The starting design is a helical minibinder of 92 residues, modelled against a bacterial thioredoxin-dependent peroxiredoxin. Every structure and outcome here is a prediction, with no measured affinity behind it.

Target: MVEVGQLAPDFELISDREETVRLSDFRGQKVVLYFYPKADTPGCTKQACALRDIHPQVESASTVVIGISPDKPVKLAKFREKYQLPFILLSDPDHQVAEAYGAWGEKRSFGKTYYGIVRSHFAIDEGGHLVEARLNVKPLSTADLALHLVTA

Starting design: QLLSLNEKIRRASLRRLRYMKRRYGFSEEQYEELKNLILSVEYADDDEEKNEKKFDRFLKKMMRILRKHHSEEQARKYLELFQDYMHQYQLQ

Predicted complex (target, then binder):
Amino acid sequence: MVEVGQLAPDFELISDREETVRLSDFRGQKVVLYFYPKADTPGCTKQACALRDIHPQVESASTVVIGISPDKPVKLAKFREKYQLPFILLSDPDHQVAEAYGAWGEKRSFGKTYYGIVRSHFAIDEGGHLVEARLNVKPLSTADLALHLVTA
Amino acid sequence: QLLSLNEKIRRASLRRLRYMKRRYGFSEEQYEELKNLILSVEYADDDEEKNEKKFDRFLKKMMRILRKHHSEEQARKYLELFQDYMHQYQLQ
């Protein structure tokens, strides 16, 4: 599990646009990073749409939003287009980045236990250090984090 | 255009129930009891932990209905078939 104050684990992932994106590309900006189980499901859609609706405020404050899921880039591209998502969507199909953040673990779905993505969010400062780290978050709380981060 | 979580789960649950009625010959009485139970559950849009508790309660009630119409062993088999379908549905 990552801790507030540490350097956020770097990663290199492919976006829905088939572009390579690294966390370290965003030094000098604040980053809101979140993990979600699966594109185009109700909770994940609610989370993404809430972030979309406040994105002008976040972007104007030199803050980047990055969403990571195990979905392949083509599915992420459909998700972006369907809901007009303005932020970065990255594919982590082997869940290695999620594991580095502690966002992979035991879950329940319809009474069964399985391993999967734990819905989570993280705030990273301009130097790349974690200033917030939360697991098991509710979908709407990530937009609240983003707004709080840019209004402090 | 966006279906609520309730509507998505209700649609999947009813689809599975209709399949099971056809496949295993559930009586109309059993079908209506299970249909009414499915429709009685209200899932929260943004509280996964609460929803899992609601589904656990639903399974207990479903088992009680199944026991009225089947042996313990068969009722457990039907409950598992329903649960497995719903789990796989969520993973897609």
């Amino acid at each position: 599990m990552v801790e507030v104050g540490q350097l956020a684990p770097d990663f290199e992932l492919i976006s829905d646009r088939e572009e390579t994106v690294r966390l370290s590309d965003f030094r000098g900006q604040k980053v809101v990073l979140y993990f979600y189980p699966k594109a185009d499901t109700p909770g994940c859609t609610k989370q993404a749409c809430a972030l979309r609706d406040i994105h002008p405020q976040v972007e104007s404050a030199s803050t980047v939003v990055i969403g990571i899921s195990p979905d392949k880039p083509v599915k992420l591209a459909k998700f972006r287009e369907k809901y007009q998502l303005p932020f970065i969507l990255l594919s982590d199909p082997d869940h290695q980045v999620a594991e580095a953040y502690g966002a992979w673990g035991e879950k329940r779905s319809f009474g069964k236990t399985y391993y999967g993505i734990v819905r989570s969010h993280f705030a990273i400062d301009e130097g790349g250090h974690l200033v917030e780290a939360r697991l098991n978050v509710k979908p709407l709380s990530t937009a609240d984090l983003a707004l709080h981060l840019v209004t402090a | 255009q966006l279906l609520s979580l309730n509507e998505k789960i209700r649609r999947a649950s009813l689809r599975r129930l209709r399949y099971m009625k056809r496949r295993y010959g559930f009586s109309e009485e059993q079908y209506e009891e299970l249909k009414n139970l499915i429709l009685s559950v209200e899932y929260a849009d943004d509280d996964e932990e609460k929803n899992e508790k609601k589904f656990d309660r639903f399974l207990k009630k479903m088992m009680r209905i199944l026991r009225k119409h089947h042996s313990e062993e068969q009722a457990r088999k039907y409950l598992e078939l329903f649960q497995d379908y719903m789990h796989q549905y969520q993973l897609q």

The binder gathers Ile9, Phe55, Met86 and Gln90 around Phe110, on a loop between target strands, while its Glu52 and Gln83 hydrogen-bond to that loop's backbone. Its N-terminal end rests on the target helix carrying Pro42 and Thr45. Binder aspartates form salt bridges with the target's Lys46, Arg108, Lys112 and Lys138.

The first design makes R67K, D84S, H87F and Q90S, and predicted affinity increases. On binder helix 4, Phe87 gives up histidine's hydrogen bond to the backbone of target Ser109 and lies against Ser109, Lys112 and Tyr114. Binder Ser90 now hydrogen-bonds to that serine and still touches target Phe110. The salt bridge to target Lys112 passes from binder position 84 to Glu80, while position 67 stays outside the interface. Dividing packing and hydrogen bonding between Phe87 and Ser90 may help, though neither is tested alone. This becomes the current lead.

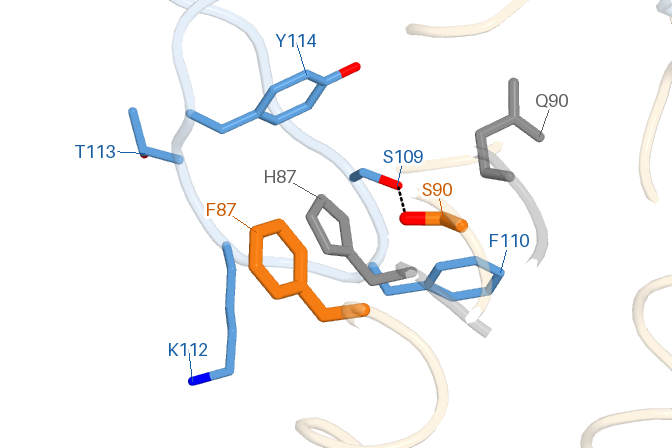
H87F and Q90S beside target Ser109, Phe110 and Tyr114, with old side chains gray, new ones orange and target residues blue. Only one of the repeated predictions is pictured each time, with dashes for its possible hydrogen bonds; the description keeps to bonds found in a majority of the models.

With D46W, D47A, M86Y and F87S, the design comes out far behind in the prediction. It has no reliable placement, so only the old contacts offer clues. Binder Asp46 and Asp47 pair with target Lys46 and Lys138 in the current lead, while Met86 and Phe87 cover the target's Phe110 region. Removing both charges and the ring at 87 is plausibly costly.

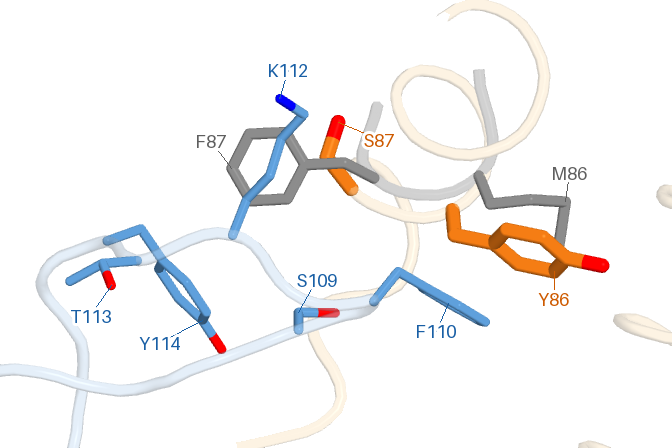
F87S and M86Y laid onto the earlier pose, near target Phe110, Lys112 and Tyr114.

L2M, L34I and V41T leave predicted affinity about the same. Binder Met2 settles against target Asp40, Thr45 and Tyr83, a patch that leucine only grazes, and binder positions 34 and 41 make no lasting contact. The added packing brings no evident benefit, and the changes are dropped.

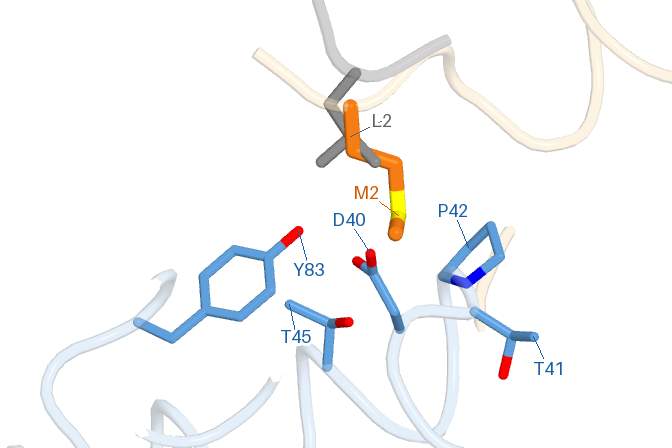
L2M beside target Asp40, Thr45 and Tyr83.

The design carrying K8R, E80V, Q83L and F87L is a far poorer predicted binder, and its position on the target is uncertain. On binder helix 4, valine cannot reproduce Glu80's salt bridge to target Lys112, nor leucine Gln83's hydrogen bond to the target Phe110 backbone. Those polar losses could matter, as could losing the ring at 87.

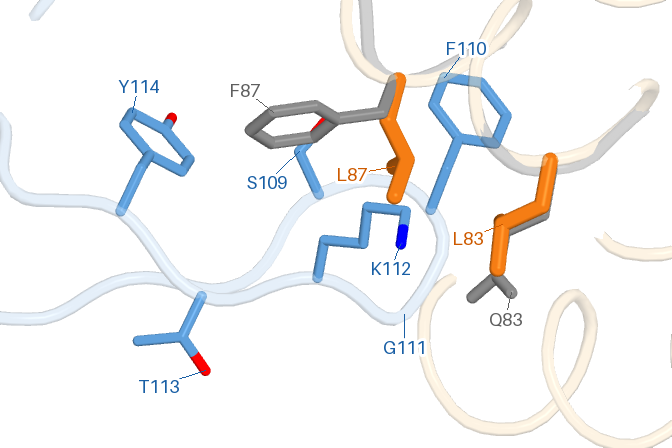
F87L and Q83L laid onto the earlier pose, near target Phe110, Lys112 and Tyr114.

L2M, K8Y, D56E and S84N together come out roughly level in the prediction. Binder Tyr8 rests on target Pro42, Asn84 hydrogen-bonds to target Lys112, and Glu56 preserves the bridge to target Arg108. Binder Met2 meets target Thr45 and Lys46, but the binder's Asp45 and Asp46 lose contacts, perhaps cancelling the gains. The current lead stays.

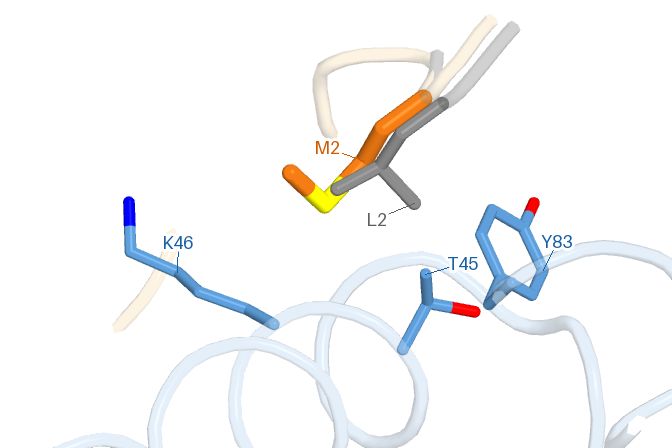
L2M near target Thr45, Lys46 and Tyr83, with the old binder laid onto the new pose.

Next come K8Y, I9V and Y89W, which give a better predicted binder. On binder helix 1, Tyr8 lies against target Pro42, which lysine only brushes, and Val9 keeps isoleucine's contact with target Phe110. From helix 4, Trp89 reaches that same phenylalanine, where tyrosine has no stable contact. The larger indole may enclose it more fully, although the credit cannot be separated. All three changes carry forward.

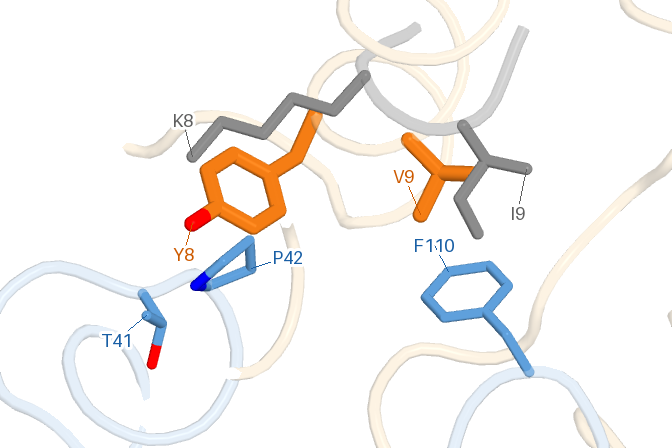
K8Y and I9V with target Thr41, Pro42 and Phe110.

After E52V and E80V, predicted affinity decreases sharply, and no dependable pose emerges. In the current lead, binder Glu52 sits against target Arg108 and hydrogen-bonds to the backbone of Phe110 and Gly111, while binder Glu80 pairs with target Lys112. Uncharged valines probably suit this basic stretch poorly.

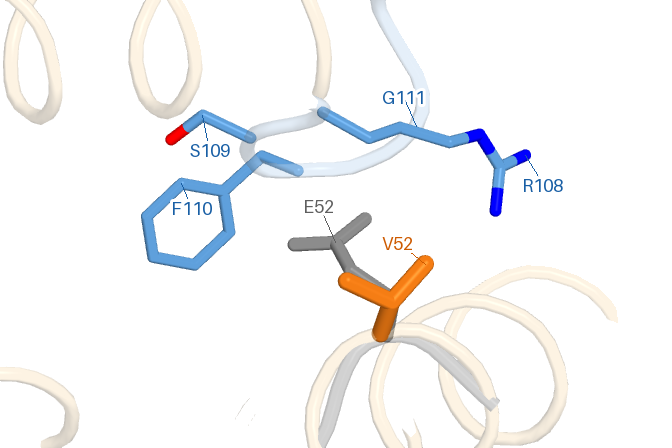
E52V laid onto the earlier pose, beside target Arg108, Phe110 and Gly111.

L3I, E52D, D56N and Q92M make little difference to predicted affinity. Binder Asp52 loses glutamate's backbone hydrogen bonds but takes over the salt bridge to target Arg108 that position 56 surrenders, which may compensate. Binder residue 3 still skims target Pro42, and residue 92 holds target Lys38 through a backbone hydrogen bond with either side chain. None of these changes is kept.

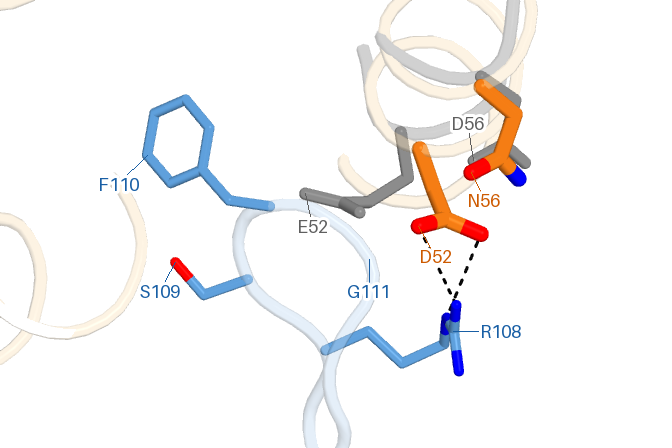
E52D and D56N beside target Arg108 through Gly111.

Combining D46N, E48Q and F87Y puts the design far behind in the prediction, without a trustworthy pose. Binder Asp46 touches target Lys138 in the current lead, and Glu48 lies near target Lys107 and Arg119, so the amides remove charge beside basic residues. Tyrosine also adds a hydroxyl where binder Phe87 meets target Ser109, Lys112 and Tyr114. Either effect could contribute.

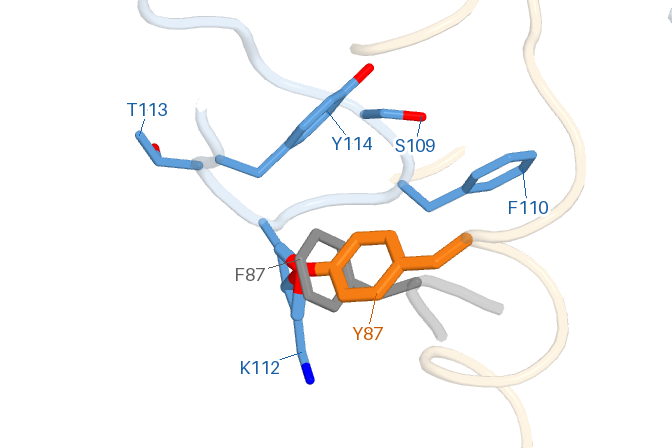
F87Y with target Ser109, Lys112 and Tyr114.

With L2M and L5Q, predicted affinity increases. Binder Met2 keeps leucine's contact with target Thr45 and exchanges Tyr83 for Cys49, while binder Gln5 touches target Pro42 more lightly than leucine does. Elsewhere, binder Asp47 regains its bridge to target Lys138, and Asp46 shifts onto target Pro139. Earlier designs containing L2M come out level, so the gain may depend on Gln5 or the surrounding sequence. Both changes enter the current lead.

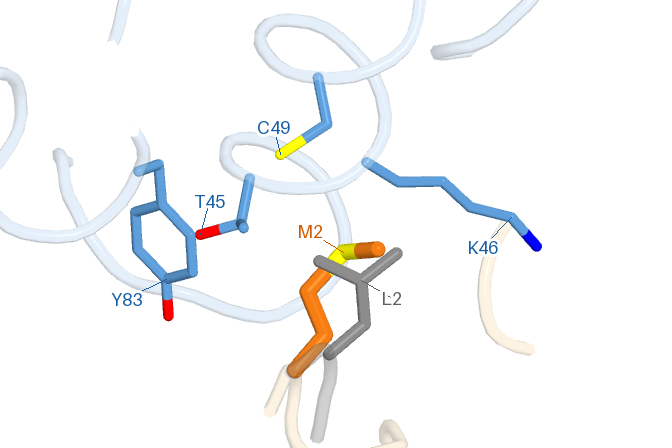
L2M among target Thr45, Lys46, Cys49 and Tyr83.

The design with N6S, V41T, A44T and K53R comes out ahead in the prediction. None of these binder positions holds a target contact before or after, so their own contacts do not explain the result. The effect may be indirect, since binder Gln5 now rests on target Pro42 and Glu48 gains a salt bridge to target Lys107. This becomes the current lead.

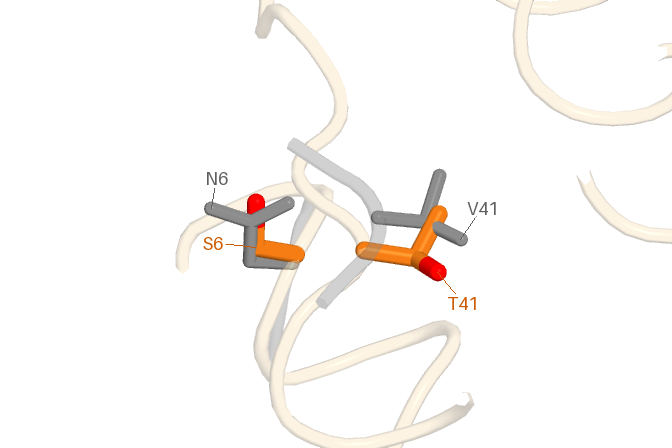
N6S and V41T, with no target residue near enough to draw.

E48F and F55L yield a much poorer predicted binder, whose placement is unresolved. On binder helix 3, Phe48 cannot replace glutamate's salt bridges with target Lys107 and Arg119, and Leu55 removes an aromatic partner of target Phe110. Both losses are plausible causes.

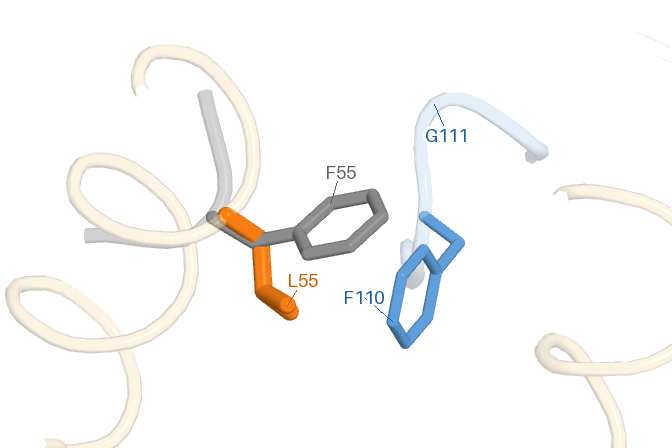
F55L beside target Phe110 and Gly111.

Under Q5L, Y8S, D45Q and Q83F, predicted affinity decreases steeply, leaving no reliable complex to inspect. The changes remove the binder ring lying on target Thr41 and Pro42, the charge paired with target Lys46, and the amide bonded to the target Phe110 backbone. Earlier leads tolerate leucine at binder position 5, making the other changes likelier causes.

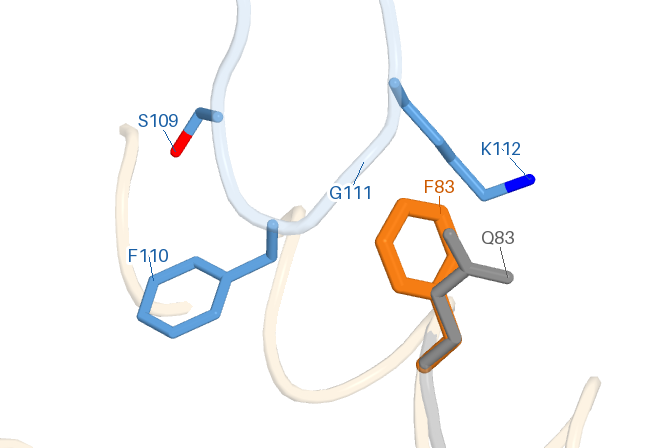
Q83F laid onto the earlier pose, near target Phe110, Gly111 and Lys112.

S4T, E52K, E80D and Q83W leave the design far behind in the prediction, with its docking in doubt. Binder Lys52 would bring positive charge beside target Arg108, and bulky Trp83 may not preserve glutamine's bond to the target backbone. The shorter Asp80 might also miss target Lys112, whereas binder Ser4 has only a glancing contact with target Pro42 to lose.

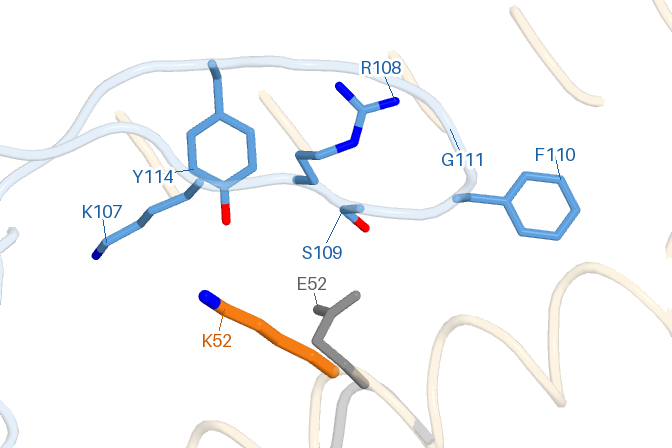
E52K among target Lys107, Arg108, Ser109 and Phe110.

The design with Q1H and E48D is a poorer predicted binder. Binder His1 loses glutamine's faint contact with target Lys82 and Tyr83, and Asp48 loses the bridges to target Lys107 and Arg119. Aspartate retains the charge, which suggests that reach matters here, though the change is not isolated. The current lead stands.

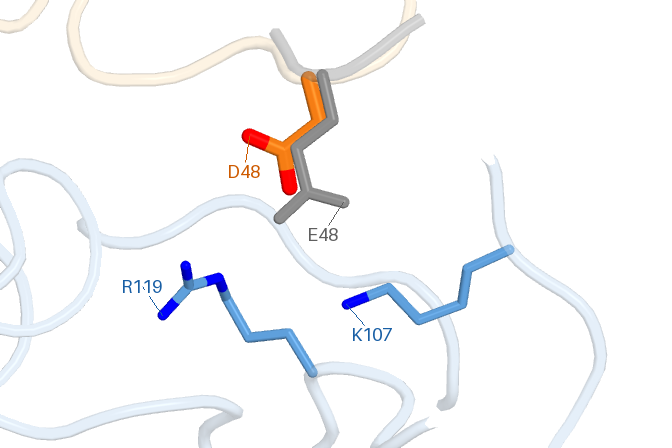
E48D with target Lys107 and Arg119.

The best design overall carries L2M, L5Q, N6S, K8Y, I9V, V41T, A44T, K53R, R67K, D84S, H87F, Y89W and Q90S. It is a far better predicted binder than the start, and its interface is modelled with confidence.

Final design: QMLSQSEYVRRASLRRLRYMKRRYGFSEEQYEELKNLILSTEYTDDDEEKNERKFDRFLKKMMRILKKHHSEEQARKYLELFQSYMFQWSLQ

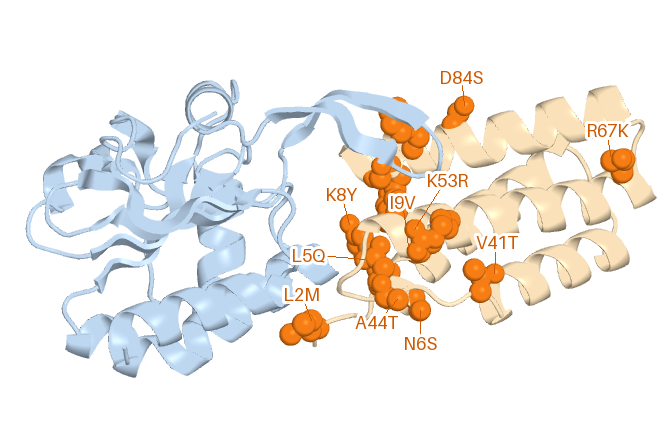
The final complex, with the target pale blue, the binder pale orange and side chains that differ from the start as orange spheres.

The predictions favor a hydrophobic pocket around target Phe110, built here from binder Val9, Phe55, Met86 and Trp89, with Phe87 against target Tyr114 nearby. They favor polar side chains at its rim, where binder Glu52 and Gln83 bond to the target loop's backbone and Ser90 to target Ser109. Binder Met2, Gln5 and Tyr8 supply packing along the target from Thr41 to Cys49. Acids meet the target's basic residues: binder Asp45 with Lys46, Asp47 with Lys138, the longer Glu48 with Lys107 and Arg119, Asp56 with Arg108, and Glu80 with Lys112.

Because the changes come in groups, preferences at single positions remain inferences. The predictions disfavor removing or reversing these charges without another acid to take over, shortening binder Glu48, making Gln83 hydrophobic, and replacing Phe55 with leucine or Phe87 with serine, leucine or tyrosine.